# Designing a minibinder for O-acetyl-ADP-ribose deacetylase

Target, a bacterial O-acetyl-ADP-ribose deacetylase: MQYQCGPNILELVPGDICHQKVDAIVNAANDQLIAGGGVCGAIHKAAGPELSVACQAIGGCPTGESRITPGFKLPAKYVIHAVGPMWHSRSADAVQLESAYVSALTLASQHNCQSIAFPAISTGIFGYPLDEAAGIAIRTVAQFLEHQTQITLVRFVFMNDETFEAFRYAARRHLASTTVIGK

Starting minibinder: MFKENLYQFFLELYENRLKLLDRMKEEKEEFKKKNKDGDDEEYDEAIERFEKYLKFLKRMIKIFAR

Folding the sequences together gives this model.
Amino acid sequence: MQYQCGPNILELVPGDICHQKVDAIVNAANDQLIAGGGVCGAIHKAAGPELSVACQAIGGCPTGESRITPGFKLPAKYVIHAVGPMWHSRSADAVQLESAYVSALTLASQHNCQSIAFPAISTGIFGYPLDEAAGIAIRTVAQFLEHQTQITLVRFVFMNDETFEAFRYAARRHLASTTVIGK
Amino acid sequence: MFKENLYQFFLELYENRLKLLDRMKEEKEEFKKKNKDGDDEEYDEAIERFEKYLKFLKRMIKIFAR
Repeated sequence: MQYQCGPNILELVPGDICHQKVDAIVNAANDQLIAGGGVCGAIHKAAGPELSVACQAIGGCPTGESRITPGFKLPAKYVIHAVGPMWHSRSADAVQLESAYVSALTLASQHNCQSIAFPAISTGIFGYPLDEAAGIAIRTVAQFLEHQTQITLVRFVFMNDETFEAFRYAARRHLASTTVIGK
Repeated sequence: MFKENLYQFFLELYENRLKLLDRMKEEKEEFKKKNKDGDDEEYDEAIERFEKYLKFLKRMIKIFAR
């Protein structure tokens, strides 16, 4: 699924974030920047042990922020470690999730990336309700891509069908006036 | 030469979120008036996170205005 957002493309695909041939992939990171389970564990494993060393040198990242490292053994040039909120049913959680996406897009722009791939941030163990998290992700990224940006492609990559469908639904609701390209 | 225009993106976010922060501060003050001894720690935590985000957005506005 591809959506035209201003001069740029928002894309939703099933697959493995570790295999994406983009300038940067985003890690759904914890605030200690240590290898966790799920997407985070897979990224650390695929990048090799130098990623953990680079993350330790940074020493952590507050919720709502991101940090950048090389991709090491990954096809992507960079890994952007974005820390989303743990869900506590508070208005600030939505702002922190938005901040995580904005921070990652900003770092990618500052590092001259033209393409970036995201997982769903905060929806796994962090417990953010899937439909709400998808809405925040889609609105934030689409708003960014509506402008003249160096990043011309944002790809969301999903390991499971439930998450993919939630993001498709959010895209249909929030991008209804946007031209769908392909499939 | 193509020039990235993130100034408008950050300005739009900043202005919208500043209004939300102002509203949150008003809600805290209303809570305090009704609950003189009430625990307002949740309001303080949320306001701090919003202010941190606004500072980030403000920095980006300055960077991309140049």

All structures and binding outcomes described here come from computation, and none has been measured.

## The N-terminal loop and helix 1

Variant 1 makes the mutation F2→L in the binder's N-terminal loop, where the phenylalanine rests against target Q148 and T149. It is predicted to be neutral, so the starting design remains the parent, the best design so far and the basis for the next variant. Leucine only grazes Q148, which suggests that the ring's packing contributes little.

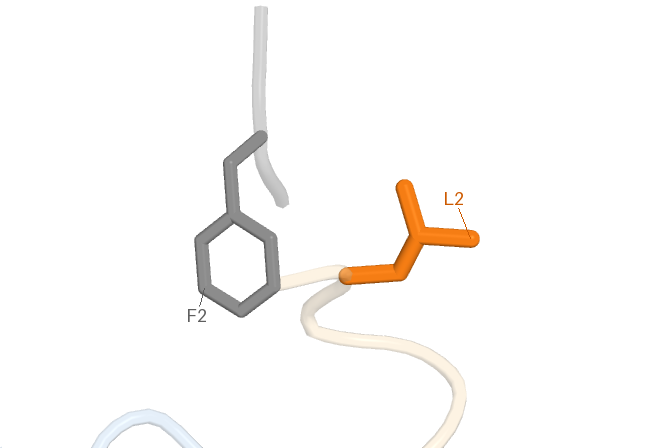
F2→L, with the old binder laid onto the new pose and no target residue near enough to draw; close-ups show old side chains in gray, new ones in orange and target residues in blue. Each close-up shows one of several predicted models, with close polar atoms joined by dashes; the text follows the consensus of the predictions, so the two can differ.

Variant 2 introduces M24→I in helix 1, replacing a methionine that just brushes target S91. This is predicted to improve binding, and the variant becomes the parent. Isoleucine makes no lasting contact with the target, so the interface does not explain the gain. An effect on the binder's own packing is one possibility.

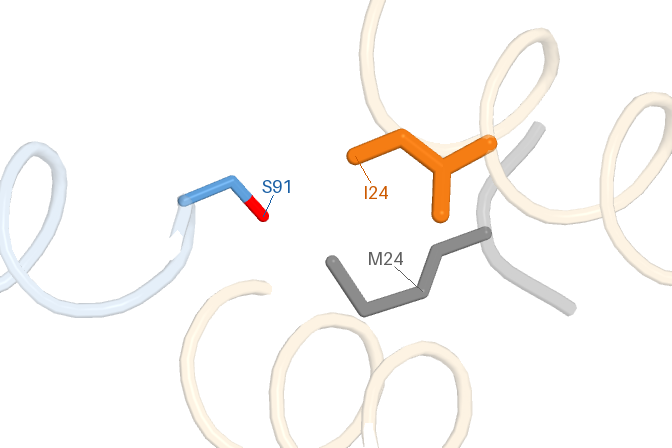
M24→I, shown with target S91.

## The aromatic residues of helix 1

Variant 3 pairs F10→L with F64→Y. Binder F10 lies against target V102 and T106, while F64, in helix 2, has no stable contact. The predicted effect is negative, and the parent is kept. Y64 gains a hydrogen bond to target Q110, but L10 hardly reaches either former partner, and binder K52 loses its salt bridge to target E65. Leucine may be too small to cover this patch, although the two mutations cannot be judged separately.

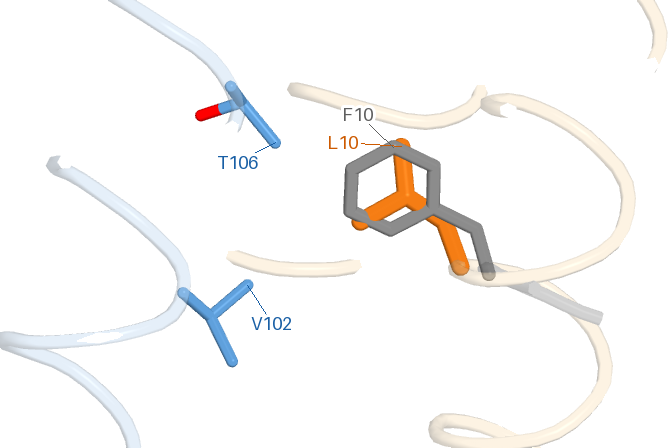
F10→L, shown with target V102 and T106.

Variant 4 combines F9→L and F64→M. Binder F9 nestles among target V102, Q143, F144 and H147, whereas F64 makes no consistent contact. The variant is predicted to bind much more weakly and is discarded. No reliable pose emerges, so its contacts cannot be read. F9 is the likelier cause, since its flat ring bridges two target helices in a way leucine may not match.

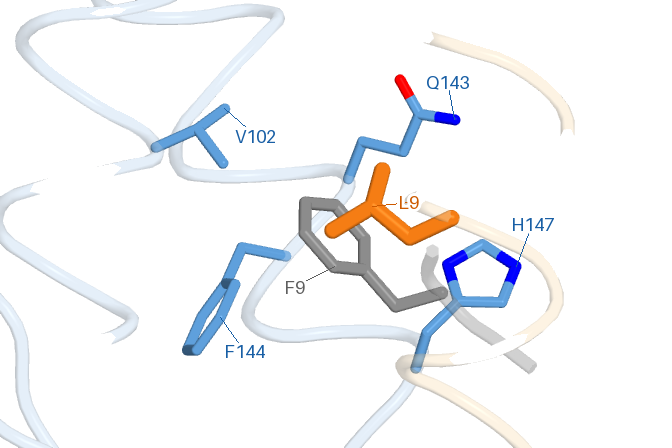
F9→L, shown with target V102, Q143, F144 and H147.

Variant 5 carries N5→K, F9→W and L13→F. In the parent, N5 forms a backbone hydrogen bond with target Q148, F9 occupies the site just described, and L13 touches target V102. The combination is predicted to be strongly deleterious and is dropped. Again the binding mode is uncertain. Enlarging two side chains one helical turn apart may crowd the surface around V102, though the lysine could also contribute.

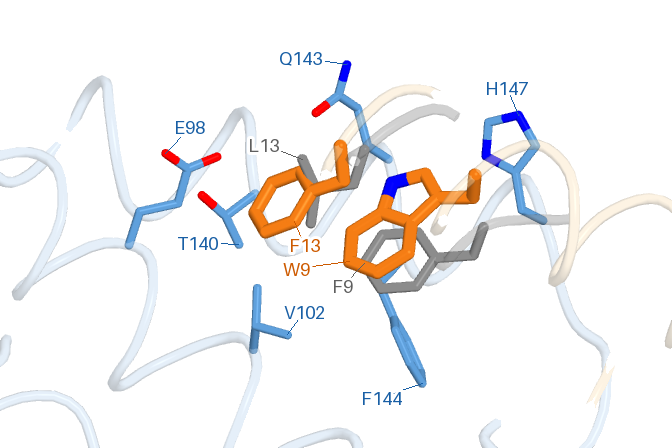
F9→W and L13→F, shown with target E98, V102, T140, Q143, F144 and H147.

## Helix 2 and the N-terminal segment

Variant 6 tests M60→Q in helix 2, where methionine lightly touches target T106. Predicted binding is essentially unchanged, and the parent stays. Glutamine makes the same faint contact. Elsewhere, binder R17 gains packing on target V95 and binder L13 loses it on target V102. Position 60 seems peripheral enough to accept a polar side chain of similar length.

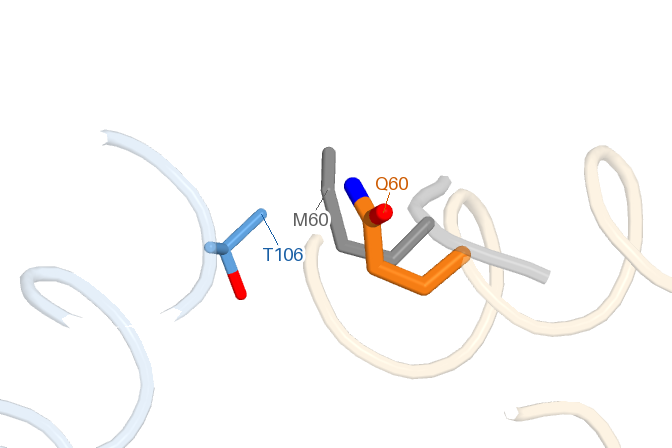
M60→Q, shown with target T106.

Variant 7 brings together E4→G, R49→L, K52→R and M60→Q. Binder E4 leans on target T149 and Q150 and hydrogen-bonds to the Q150 backbone. R49 lies against target A92 and Q96, K52 forms a salt bridge with target E65, and M60 skims target T106. The set is predicted to be beneficial, and all four mutations enter the parent.

G4 now makes a backbone-to-backbone hydrogen bond with target Q148, perhaps helped by glycine's flexibility. L49 retains contact with Q96, Q60 settles against T106, and R52 has no steady partner, so the salt bridge appears dispensable. M60→Q was neutral alone, which points toward the other mutations without singling one out.

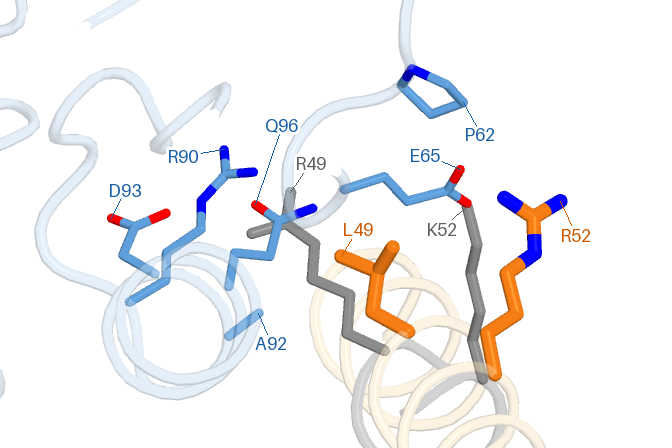
R49→L and K52→R, shown with target P62, E65, R90, A92, D93 and Q96.

Variant 8 consists of N5→S, R17→K and F50→V. Binder N5 now only brushes target H147 and Q148, R17 forms a salt bridge with target E98, and F50 covers target V95. The variant is predicted to bind more tightly and becomes the parent. S5 packs against H147 and Q148 and hydrogen-bonds to the Q148 backbone, while K17 and V50 preserve their predecessors' contacts. A small polar residue may let the loop sit closer, but the credit belongs to the three together.

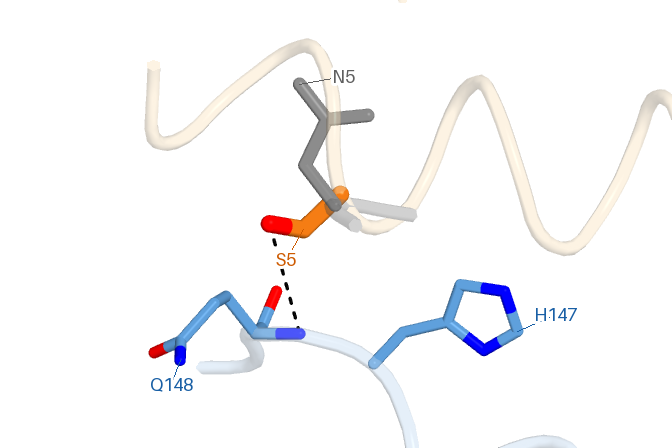
N5→S, shown with target H147 and Q148.

Variant 9 makes Q8→T and L49→N. Binder Q8 is in marginal contact with target H147, and L49 rests on target Q96. The predicted effect is positive, and both mutations are carried forward. T8 packs on H147, while N49 keeps Q96 and adds a hydrogen bond to the backbone of target A92. Binder E42 also engages target S89 and binder K17 reaches target V95, although binder E45 loses its salt bridge with target R90. The shorter threonine and the polar asparagine may each suit their surroundings better.

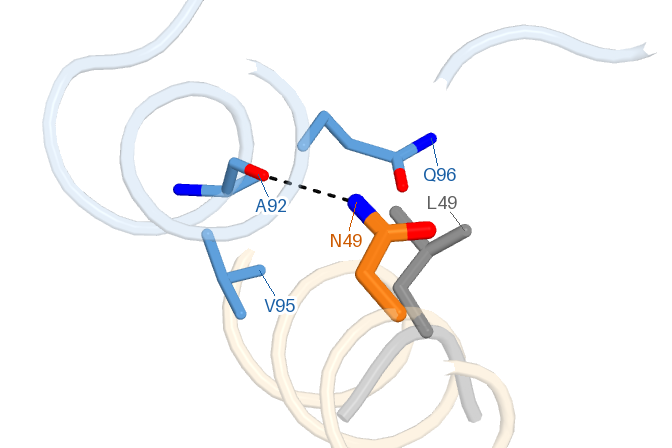
L49→N, shown with target A92, V95 and Q96.

## The edges and faces of the two helices

Variant 10 shortens a side chain near the end of helix 2 with I63→V. The isoleucine scarcely reaches target Q110. The mutation is predicted to be neutral and is not adopted. Valine loses even that contact, which was probably too slight to matter.

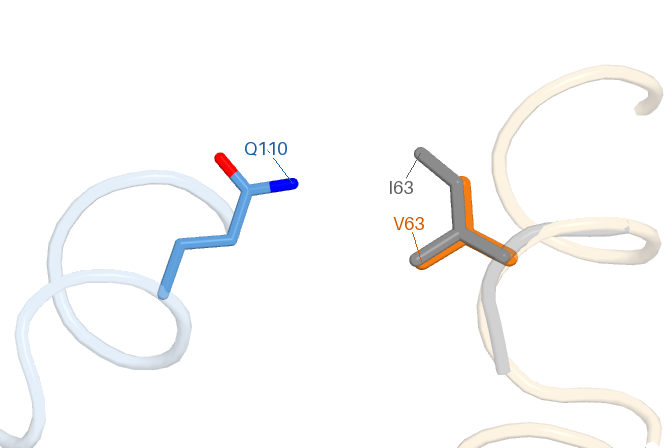
I63→V, shown with target Q110.

Variant 11 alters helix 1 with L6→I, E12→W and K17→Q. Binder L6 packs against target F144 and T149, and E12 hydrogen-bonds to target H147. K17 lies on target V95 while pairing with target E98. These mutations are predicted to impair binding, so the parent stands.

I6 keeps F144 and gains a backbone hydrogen bond with target Q148, and W12 leans on target Q143. However, uncharged Q17 only grazes V95 and E98, and neither position 12 nor binder T8 retains its contact with H147. The new contacts apparently do not make up for the lost ones.

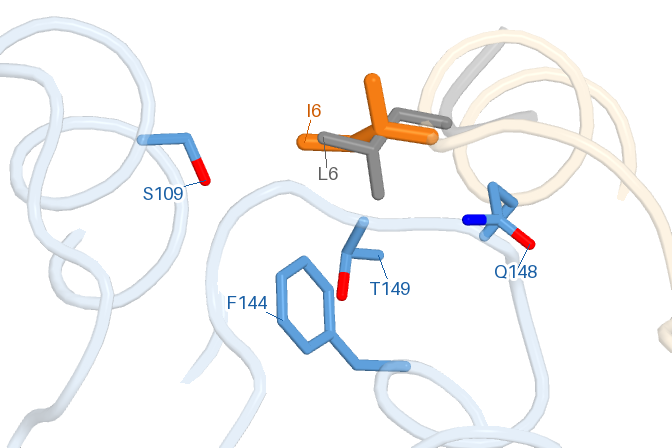
L6→I, shown with target S109, F144, Q148 and T149.

Variant 12 contains only N49→V, replacing the asparagine that bonds to the target's A92 backbone and touches its Q96. No appreciable change in binding is predicted, and N49 stays. Valine packs against target A92, V95 and Q96, while binder E42 shifts from target S89 to R90. The hydrogen bond is therefore unlikely to be essential, since compact nonpolar packing seems to serve about as well.

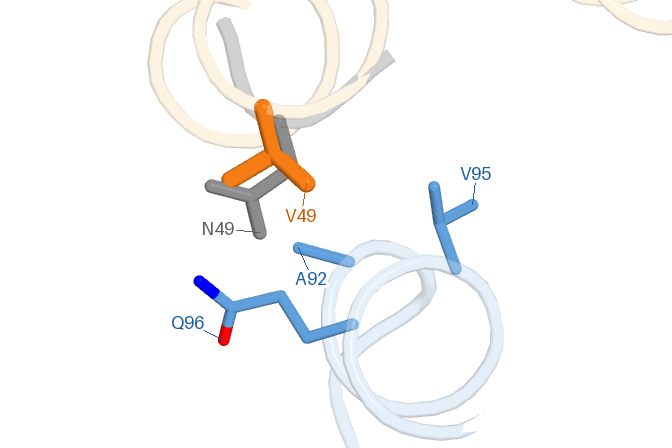
N49→V, shown with target A92, V95 and Q96.

Variant 13 changes both helices with L6→P, E12→V, F56→R and Q60→T. Binder L6 contacts target F144 and T149, E12 bonds to target H147, F56 covers target S103 and T106, and Q60 also meets T106. The predicted effect is strongly negative, and none of the mutations is kept.

P6 holds only F144, V12 has no steady contact, and T60 barely reaches T106. R56 turns toward target E65 and S99, forming a salt bridge and a hydrogen bond. Binder K3 also loses its hold on target E146 and H147. Uncovering S103 and T106 while rearranging the loop plausibly costs more than the new bonds return.

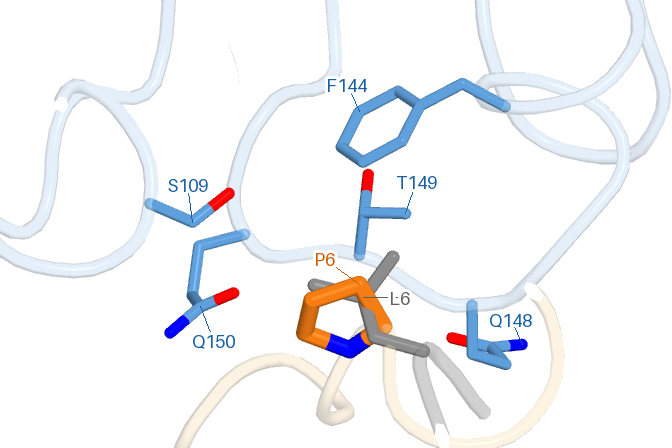
L6→P, shown with target S109, F144, Q148, T149 and Q150.

## Around the target's A92 and Q96

Variant 14 restores two earlier residues through K17→R and N49→L. Binder K17 contacts target V95 and E98, and N49 contacts target A92 and Q96. The pair is predicted to be deleterious and is set aside. R17 keeps the salt bridge but not the V95 packing, and L49 touches only Q96. Binder E42 loses its hydrogen bonds to target S89 and S91, while binder E45 regains target R90. Because valine was tolerated at 49, leucine's extra length may matter more than its lack of polarity, though R17 could share the blame.

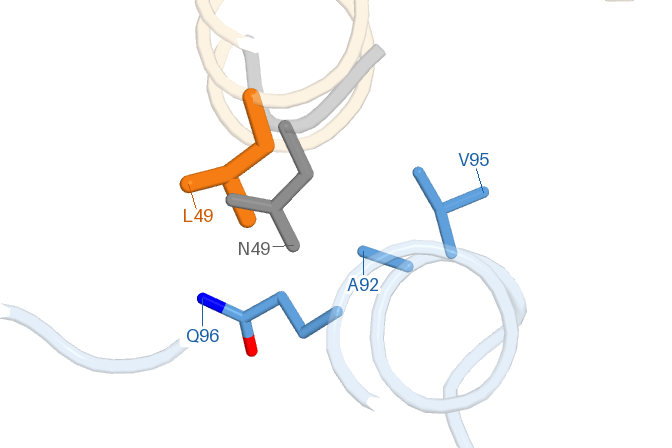
N49→L, shown with target A92, V95 and Q96.

Variant 15 tests R52→Y, at an arginine that just skims target Q96. Its predicted effect is negligible, leaving the parent in place. Tyrosine packs against target E65 and hydrogen-bonds to it. Such a bond at the exposed rim may do little more than replace one with water.

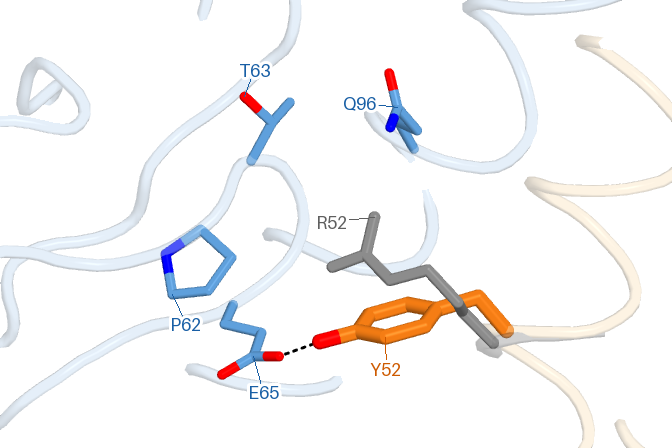
R52→Y, shown with target P62, T63, E65 and Q96.

Variant 16 couples N49→L with R59→E. Binder N49 engages target A92 and Q96, whereas R59 has no regular partner on the target. The variant is predicted to bind more weakly and is not retained. E59 makes no steady contact either, and the changes around L49 repeat those of variant 14, including the loss of E42's hydrogen bonds. This recurrence strengthens the case against leucine, although the charge reversal could also play a part.

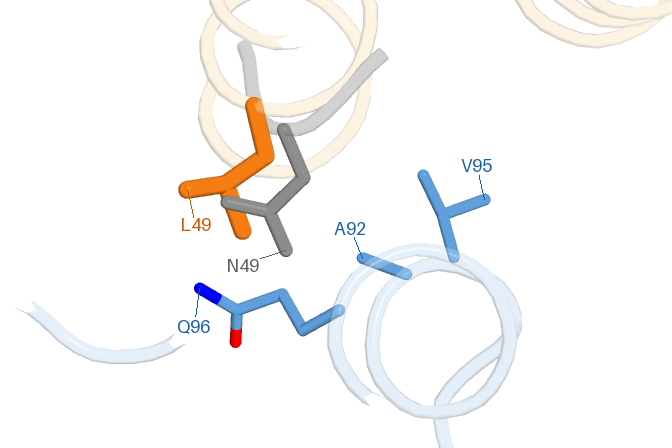
N49→L, shown with target A92, V95 and Q96.

Variant 17 combines F10→W, E45→K and A46→Y. Binder F10 rests on target T106 and A46 on target A92. E45 hydrogen-bonds to target H88 and packs on H88 and A92, close to the like-charged target D93. Together the mutations are predicted to impair binding, and the parent is unchanged.

W10 adds a hydrogen bond to T106, and Y46 spreads over target S91, A92 and V95. K45 removes the like-charge pairing but loses H88 and hardly touches A92, while binder E42 loses its bond to S91. The bulky tyrosine may disturb this polar network, but its effect is not isolated.

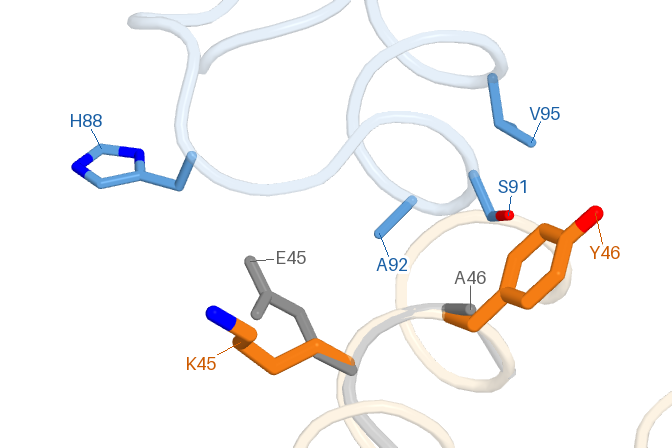
A46→Y and E45→K, shown with target H88, S91, A92 and V95.

## What the target wants from a binder

The best design is variant 9, which has a confidently modelled interface and is predicted to bind much more tightly than the start. It carries E4→G, N5→S, Q8→T, R17→K, M24→I, R49→N, F50→V, K52→R and M60→Q.

Final sequence: MFKGSLYTFFLELYENKLKLLDRIKEEKEEFKKKNKDGDDEEYDEAIENVERYLKFLKRQIKIFAR

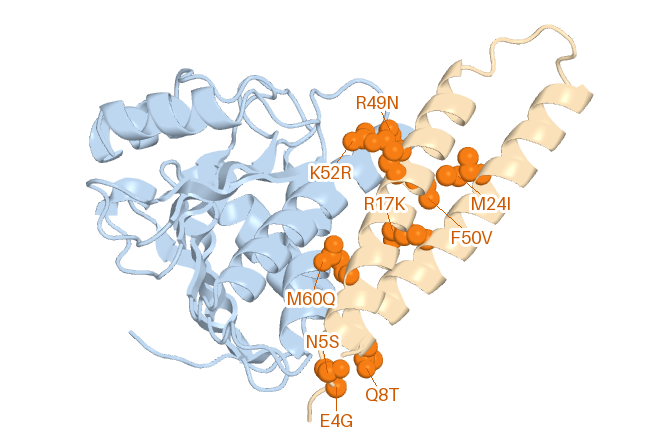
The final complex, with the target in pale blue, the binder in pale orange and side chains that differ from the start as orange spheres.

The predictions favor a largely aromatic core. Binder F9 sits among target V102, Q143, F144 and H147, flanked by binder L6 and L13, while binder F10 and F56 cover target T106. Binder Y53, never varied, spans target V95 to V102 and hydrogen-bonds to E98. Both smaller and larger replacements at 9 and 10 fare worse, as do substitutions at 6, 12 and 56, though always alongside other mutations.

Around this core, the predictions favor small residues at binder positions 4, 5 and 8, next to target E146 to Q148, and glutamate at 12 for target H147. Position 17 does best with a lysine that reaches target V95 and E98. Position 49 suits compact asparagine or valine against target A92 and Q96, with binder E42 and E45 nearby to meet target H88, S89 and S91. Isoleucine is favored at 24 despite making no steady contact.

The changes to avoid, on these predictions, are resizing the core aromatics, placing leucine at 49 and crowding the surface around target A92. The tested substitutions at rim positions 2, 52, 60 and 63 make little difference alone, and an added hydrogen bond or salt bridge is no guarantee of tighter predicted binding.